Variants of a minibinder against the WDFY3 PH domain

The target was the BEACH-type PH domain of mouse WD repeat and FYVE domain-containing protein 3 (WDFY3).

Target sequence: EEGEKIQHMYRCARVQGLDTSEGLLLFGKEHFYVIDGFTMTATREIRDIETLPPNMHEPIIPRGARQGPSQLKRTCSIFAYEDIKEVHKRRYLLQPIAVEVFSGDGRNYLLAFQKGIRNKVYQRFL

Starting binder sequence: SLSAEDLRRVQRLLIKLLQMMASGKPVSDKLIDRFLDAMNQIIRGEGNPTFVFEDGTTATLAELLAAEPDDFANQ

Here is the predicted structure of the unmutated complex.
């Protein structure tokens, strides 16, 4: 807690099959965090996505045919960097906007980012 | 533009919230909303010495940092 510091924060969309969950990827010193249901405003406020007017929030992935259940909102997953086995650049919807992260505990996350952001995120993981 | 002190206050609240949410224990929507509101008050130049919430209650930084995941679970 006292030794942790959030060094970088990026908007992301977590891809699970046909569904996406928009949230944030946060890089700490020894851990990174993926939270769903939140976005970051231009003033760097963290806001619940449902509280923003639609014209103030441009989704990373256009609304698909499905959305995850509402109770998947407001979740947080924590990963120690030392437990990460693989990180790969991926295409999502044919766009070079995603990173796939594999943890030694069996979790894997496919995260999509705004255009022009993915390579920077990939470098943060190295 | 935030002072270095205010940035540290936001950092501490953010980290506490992330760790509670990642703990595996449920965290109530009310507690999450209080943390988001407090951080946003700091960003607006408010929340010193106390945060003031829409329900009329208040909290200090120390009180929020002492929160447990199950606070407000019955509300």
């Amino acid at each position: 807690e006292e030794g942790e510091k959030i060094q970088h924060m990026y908007r992301c969309a977590r891809v699970q099959g046909l569904d996406t969950s928009e949230g944030l990827l946060l890089f700490g010193k020894e851990h990174f965090y993926v939270i769903d249901g939140f976005t970051m405003t231009a003033t760097r406020e963290i806001r619940d996505i449902e509280t923003l007017p639609p014209n103030m929030h441009e989704p990373i992935i256009p609304r698909g045919a499905r959305q995850g259940p509402s109770q998947l909102k407001r979740t947080c997953s924590i990963f120690a960097y030392e437990d990460i086995k693989e990180v790969h650049k991926r295409r999502y919807l044919l766009q070079p906007i995603a990173v796939e992260v594999f943890s030694g505990d069996g979790r894997n996350y496919l995260l999509a980012f705004q255009k022009g952001i993915r390579n920077k995120v990939y470098q943060r993981f190295l | 533009s935030l002072s270095a002190e205010d940035l540290r206050r936001v950092q501490r609240l953010l980290i506490k919230l992330l760790q509670m949410m990642a703990s595996g224990k449920p965290v109530s929507d009310k507690l999450i909303d209080r943390f988001l509101d407090a951080m946003n008050q700091i960003i607006r130049g408010e929340g010193n010495p106390t945060f003031v919430f829409e329900d009329g209650t208040t909290a200090t930084l120390a009180e929020l940092l002492a929160a447990e995941p199950d606070d407000f679970a019955n509300q």

Every structure and every change in binding described here was predicted, and none was measured.

The first step made two edits to the starting binder, our initial baseline: A22V and D33W. Ala22, in helix 1, rested against the target's Ile78, and Asp33, in helix 2, formed a salt bridge with the target's Arg74. Predicted binding was far weaker. Val22 touched target Tyr33, Cys76 and Ile78, while Trp33 traded the salt bridge for a hydrogen bond to target Asp48. Some neighboring contacts disappeared, so the added bulk may have disturbed the fit, though neither edit could be blamed alone.

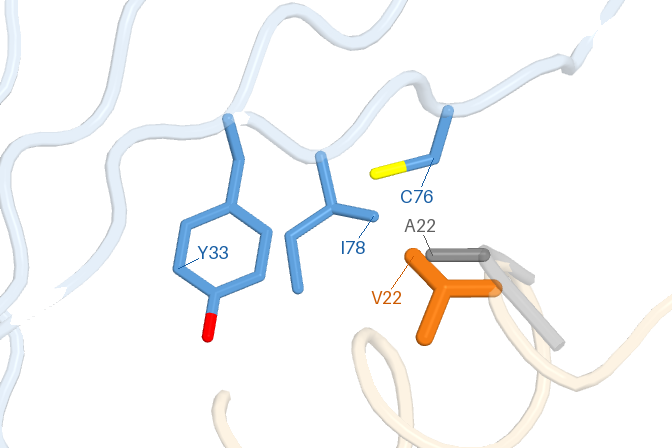
The A22V edit, with the old side chain in gray, the new one in orange, and target Tyr33, Cys76 and Ile78 in blue. Here and below, any dashes link polar atoms that lie close in one sampled model; the text counts only contacts that most of the models share.

Next came D29E, in helix 2, where Asp29 held the target's Arg74 through a salt bridge and a backbone hydrogen bond. This variant scored below the baseline. Glu29 kept the hydrogen bond but lost the salt bridge. Since the charge was unchanged, the extra carbon probably left the carboxylate poorly placed.

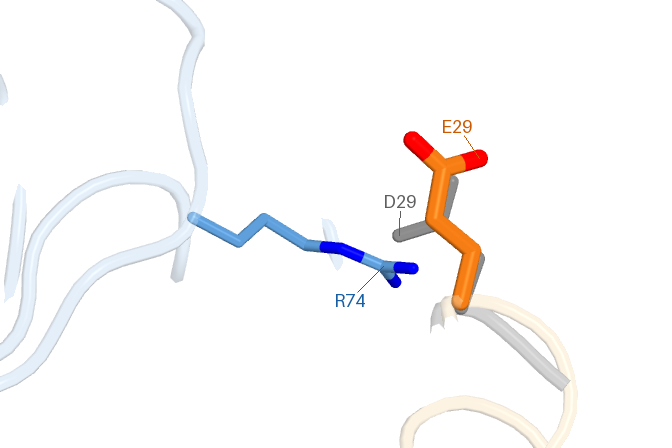
D29E beside the target's Arg74.

Farther along helix 2, N40R replaced an asparagine that lay against the target's Glu45. By the model, the result was far less likely to bind. The binder could no longer be placed reliably, which left no contacts to explain the loss. A nearby glutamate was evidently not enough to make arginine suitable.

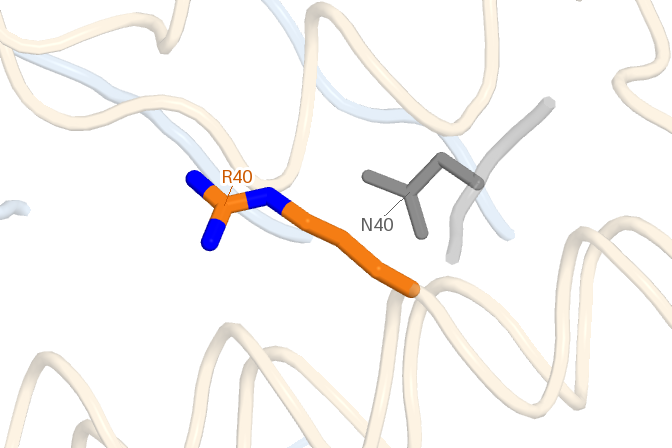
N40R, with the old binder laid onto the new pose.

The following step paired I15L with D33H. Ile15, in helix 1, leaned on target Glu4 and Ile6, and Asp33 had its salt bridge to target Arg74. The pair was computed to be favorable and became the baseline. Leu15 kept the same partners, while His33 lay against target Asp48 and hydrogen-bonded to it. The binder's Met21, Ala22 and Leu36 also gained packing. Histidine plausibly suited an acidic neighbor better than aspartate did, with less bulk than tryptophan, but the credit belonged to the two edits together.

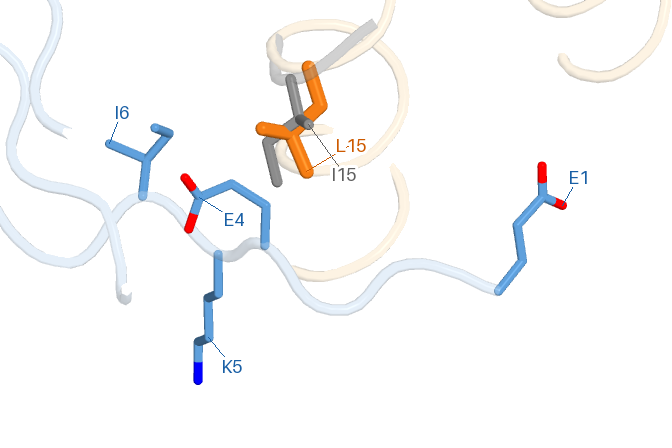
I15L among the target's Glu1, Glu4, Lys5 and Ile6.

On that baseline came A22I and D29N. Ala22 now touched target Cys76 and Ile78, and Asp29 still paired with target Arg74. Predicted binding was about the same, and the edits were not kept. Ile22 met the same residues as alanine, and Asn29 made a hydrogen bond to Arg74 in place of the salt bridge. Both edits may have been tolerated, or their effects may have canceled.

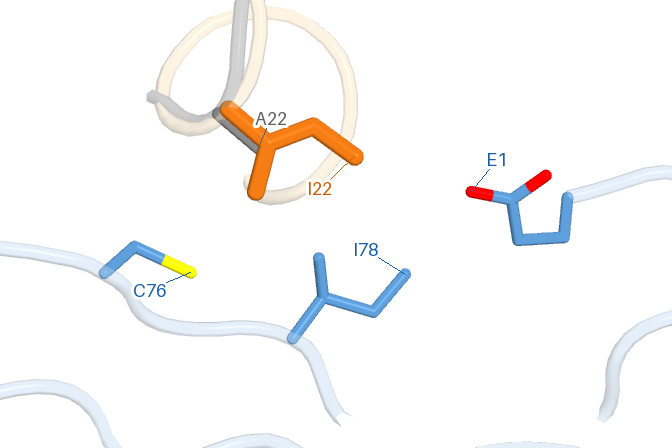
A22I with the target's Glu1, Cys76 and Ile78.

L36R changed a helix 2 leucine that sat against the target's Phe38, Ile46 and Asp48. It scored far below the baseline, and the model found no dependable arrangement for the complex. The likely reason was the cost of burying a charge against phenylalanine and isoleucine, which the neighboring aspartate apparently could not repay.

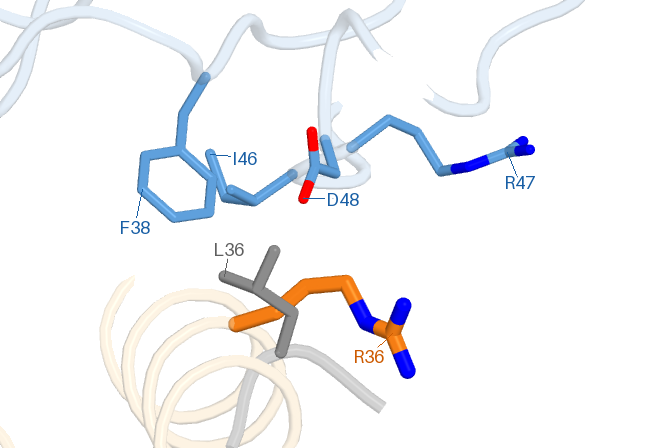
L36R near the target's Phe38, Ile46, Arg47 and Asp48.

Back in helix 1, A22G removed the methyl group that met target Cys76 and Ile78. The edit was computed to be unfavorable. Gly22 only grazed those residues, so even this small piece of packing seemed to matter. Glycine's flexibility may also have made the helix less stable.

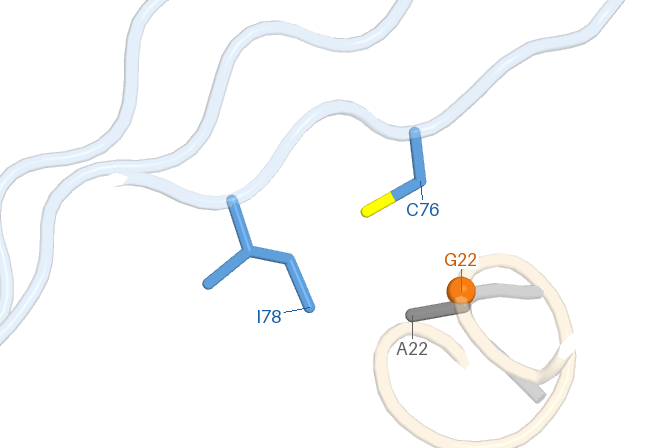
A22G opposite the target's Cys76 and Ile78.

R12K exchanged one positive side chain for another at a helix 1 position with no lasting target contact. The variant scored level with the baseline, which stayed in place. Lys12 found no regular partner either, as one might expect for a conservative edit outside the binding surface.

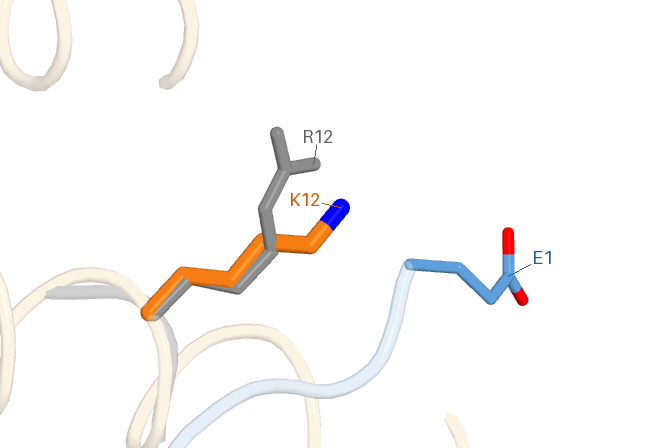
R12K and the target's Glu1.

Then D29R reversed the charge of the aspartate that paired with the target's Arg74. Predicted binding was weaker. Arg29 formed a salt bridge with target Glu50, but it also brought its positive charge close to Arg74. That repulsion, together with the loss of the original pairing, probably outweighed the new attraction.

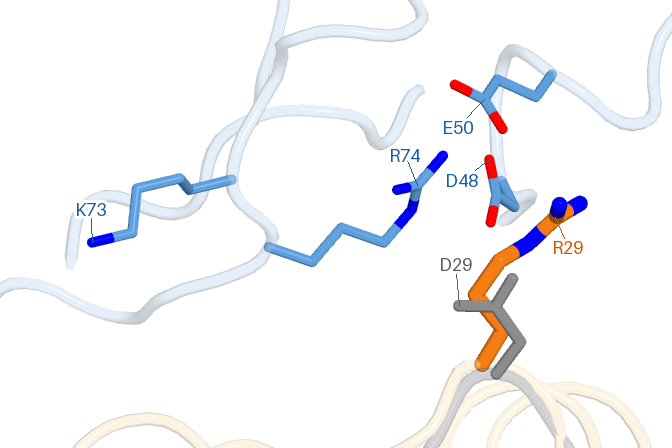
D29R among the target's Asp48, Glu50, Lys73 and Arg74.

Another step combined D29P with P49G. Asp29 was the partner of target Arg74, whereas Pro49, in a binder loop, had no consistent contact with the target. This design scored slightly below the baseline. Neither new residue engaged the target, and the binder shifted: its Arg12 reached target Glu1, while its Leu14 and Leu18 lost some hydrophobic packing. The new contacts may have partly offset these losses and the missing salt bridge.

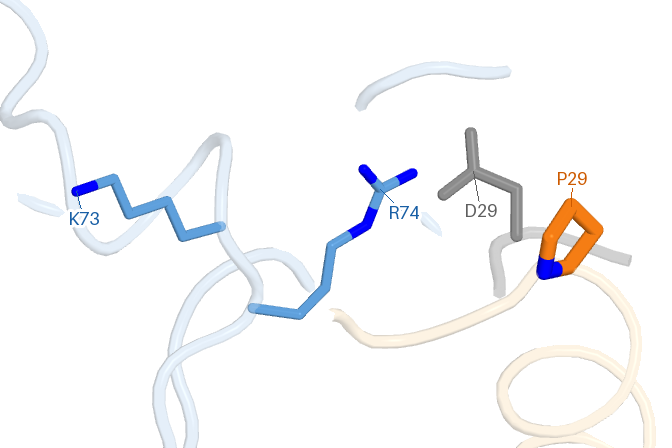
D29P beside the target's Lys73 and Arg74.

M21V shortened a helix 1 methionine that reached the target's Ile35, Phe38, Arg74 and Cys76. By the model, the variant was about as likely to bind as the baseline, and methionine stayed. Val21 lost target Phe38 but picked up Thr75, and the binder's Leu18 regained target Leu26. The patch seemed able to accommodate a smaller hydrophobic residue by repacking.

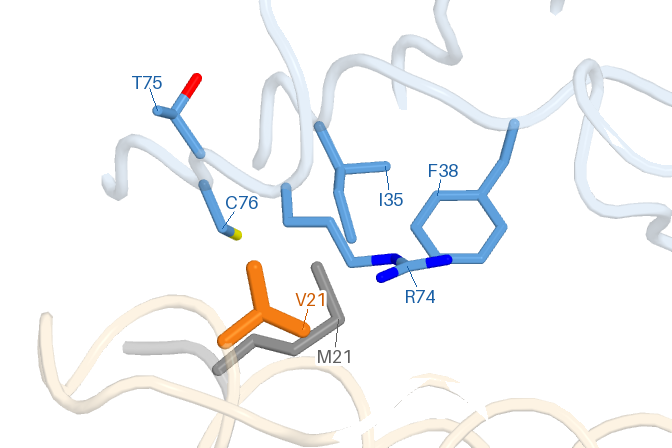
M21V with the target's Ile35, Phe38, Arg74, Thr75 and Cys76.

L18W and A22V then enlarged two residues a turn apart on helix 1. Leu18 had nestled against target Ile6, Tyr33 and Ile35, and Ala22 against target Cys76 and Ile78. The combination was computed to be highly unfavorable, and it gave no trustworthy placement on the target. Crowding was a reasonable guess, but this step could not separate the two edits.

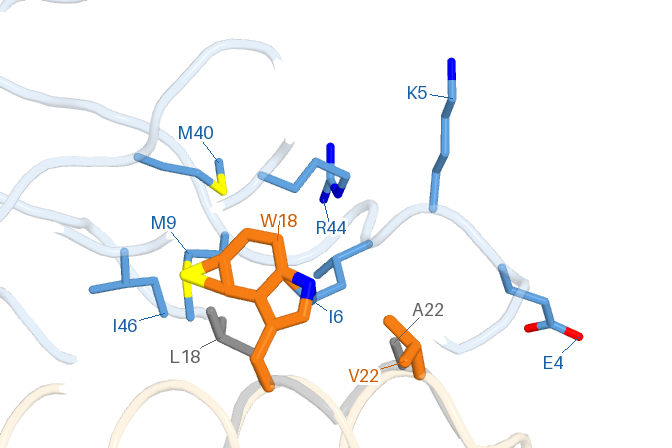
L18W and A22V, with the old binder laid onto the new pose and target residues including Ile6, Met9, Met40 and Ile46.

D29P appeared again, now with A62E. Asp29 carried the salt bridge to target Arg74, and Ala62, in helix 3, had no stable target partner. The model made this variant less likely to bind. Pro29 merely brushed Arg74, Glu62 stayed unengaged, and the binder's Leu18 again lost target Ile6 and Ile35. The shared proline, which can neither pair with arginine nor donate a backbone hydrogen bond, was the natural suspect, although it was never tested alone.

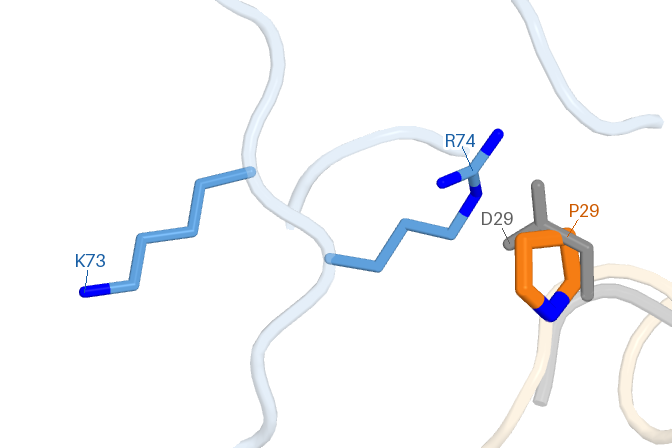
D29P in this variant, with the target's Lys73 and Arg74.

R44Y put an aromatic ring on helix 2, where the binder's Arg44 had made only glancing contact with target Glu45. Predicted binding was much weaker. Tyr44 hydrogen-bonded to the backbone of the target's Thr43 and Arg44, but the binder moved, its Leu14 leaving target Leu26 and its Leu18 leaving target Ile6 and Ile35. The new bonds seemed to come at the expense of the overall fit, though similar packing losses had cost much less with D29P and P49G.

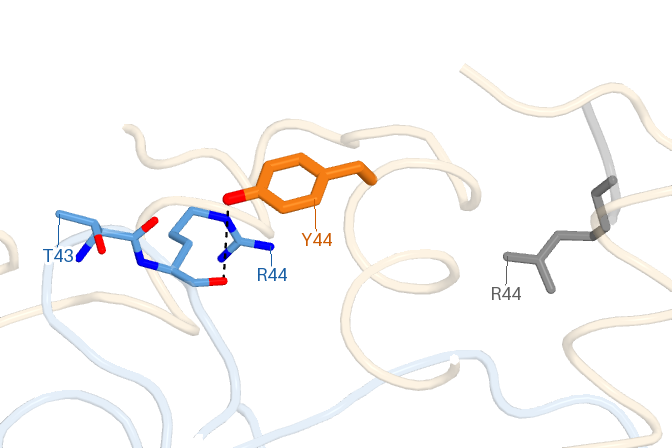
R44Y near the target's Thr43 and Arg44, with the old binder laid onto the new pose.

Q19R altered a helix 1 glutamine that had no persistent contact with the target. It scored slightly above the baseline and was carried forward. Arg19 had no persistent contact either, so the contacts did not explain this small gain.

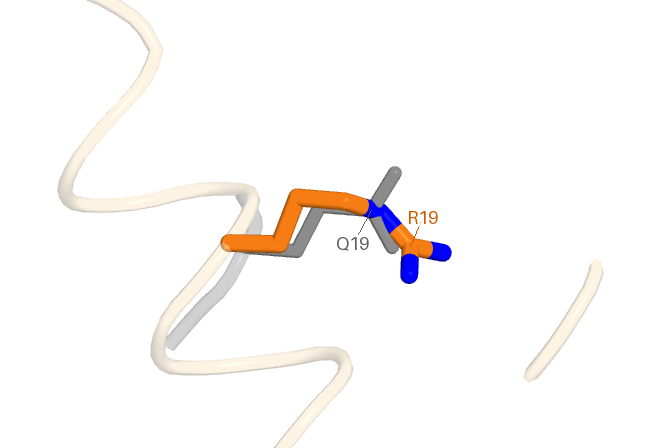
A close view of Q19R on the binder.

With Arg19 in place, V10Y replaced a helix 1 valine that also lacked a regular target partner. Predicted binding was stronger, and this variant became the baseline. Tyr10 lightly touched the target's Met9, Arg44 and Ile46. Its longer side chain may have covered the edge of the interface, although such faint contacts made that explanation tentative.

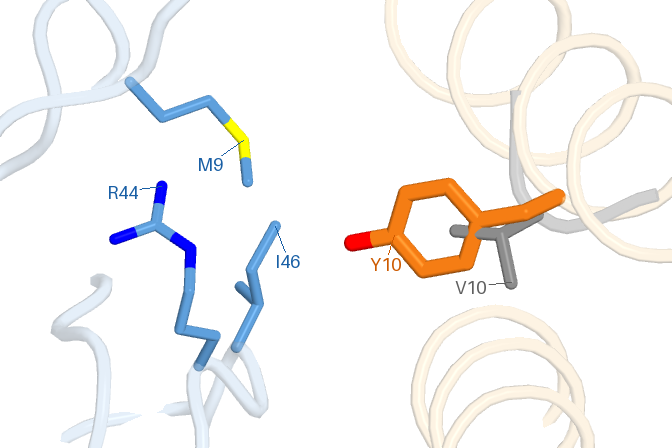
V10Y with the target's Met9, Arg44 and Ile46.

L18W was then made alone, at a leucine that by now touched target Ile6, Tyr33, Ile35 and Cys76. The edit was computed to be roughly neutral, and leucine was retained. Trp18 kept Ile35 and Cys76 and exchanged the others for target Leu26, Phe38 and Ile46. There was apparently room for a large ring. That pointed to Val22, or the combination, as the earlier problem, with the caution that the baseline had changed in between.

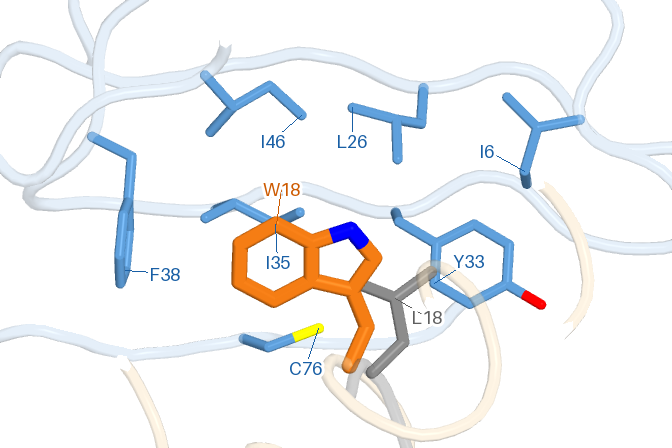
L18W among the target's Ile6, Leu26, Tyr33, Ile35, Phe38, Ile46 and Cys76.

The best design overall therefore carried V10Y, I15L, Q19R and D33H, and its predicted binding was far stronger than that of the start, with a confidently modelled interface.

Final binder sequence: SLSAEDLRRYQRLLLKLLRMMASGKPVSDKLIHRFLDAMNQIIRGEGNPTFVFEDGTTATLAELLAAEPDDFANQ

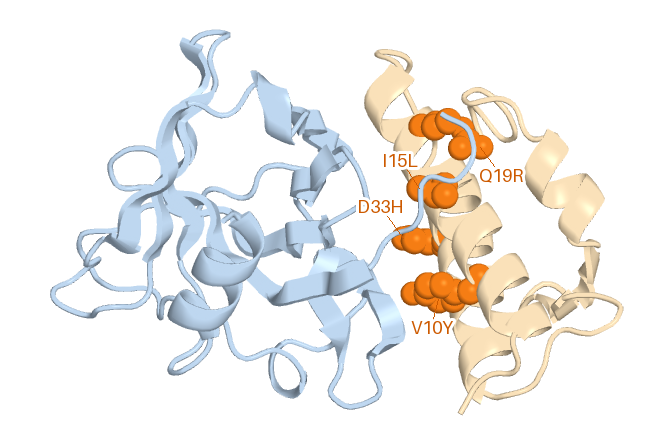
The whole final complex, with the target in pale blue, the binder in pale orange, and side chains that differ from the start as orange spheres.

So what did this target want from a binder? The predictions favored a hydrophobic face built from two helices. On helix 1, Leu14, Leu15 and Leu18 gathered around the target's Ile6, whose backbone was hydrogen-bonded by the binder's Gln11. Binder Leu18, Met21 and Ala22 covered the target's strand surface around Ile35, Cys76 and Ile78. On helix 2, Ile32 and Leu36 met target Phe38. Binder positions 18 and 21 each accepted another hydrophobic shape, position 22 did better with alanine than glycine, and at the margins Tyr10 helped, as did Arg19 slightly.

Around that face, the predictions favored a short acidic side chain at binder position 29 for target Arg74, and histidine at 33 for target Asp48, the latter tested only alongside Leu15. The binder's Asn40, Ile43 and Arg44 completed the interface at target Glu45, with Arg44 forming a salt bridge in the final model. The predictions argued against arginine at binder positions 29, 36 or 40, glutamate and probably proline at 29, tyrosine at 44, and valine at 22 combined with tryptophan at 18 or 33. Several of those variants gained a hydrogen bond or salt bridge and still scored below the baseline, so each new contact had to be weighed against what it displaced.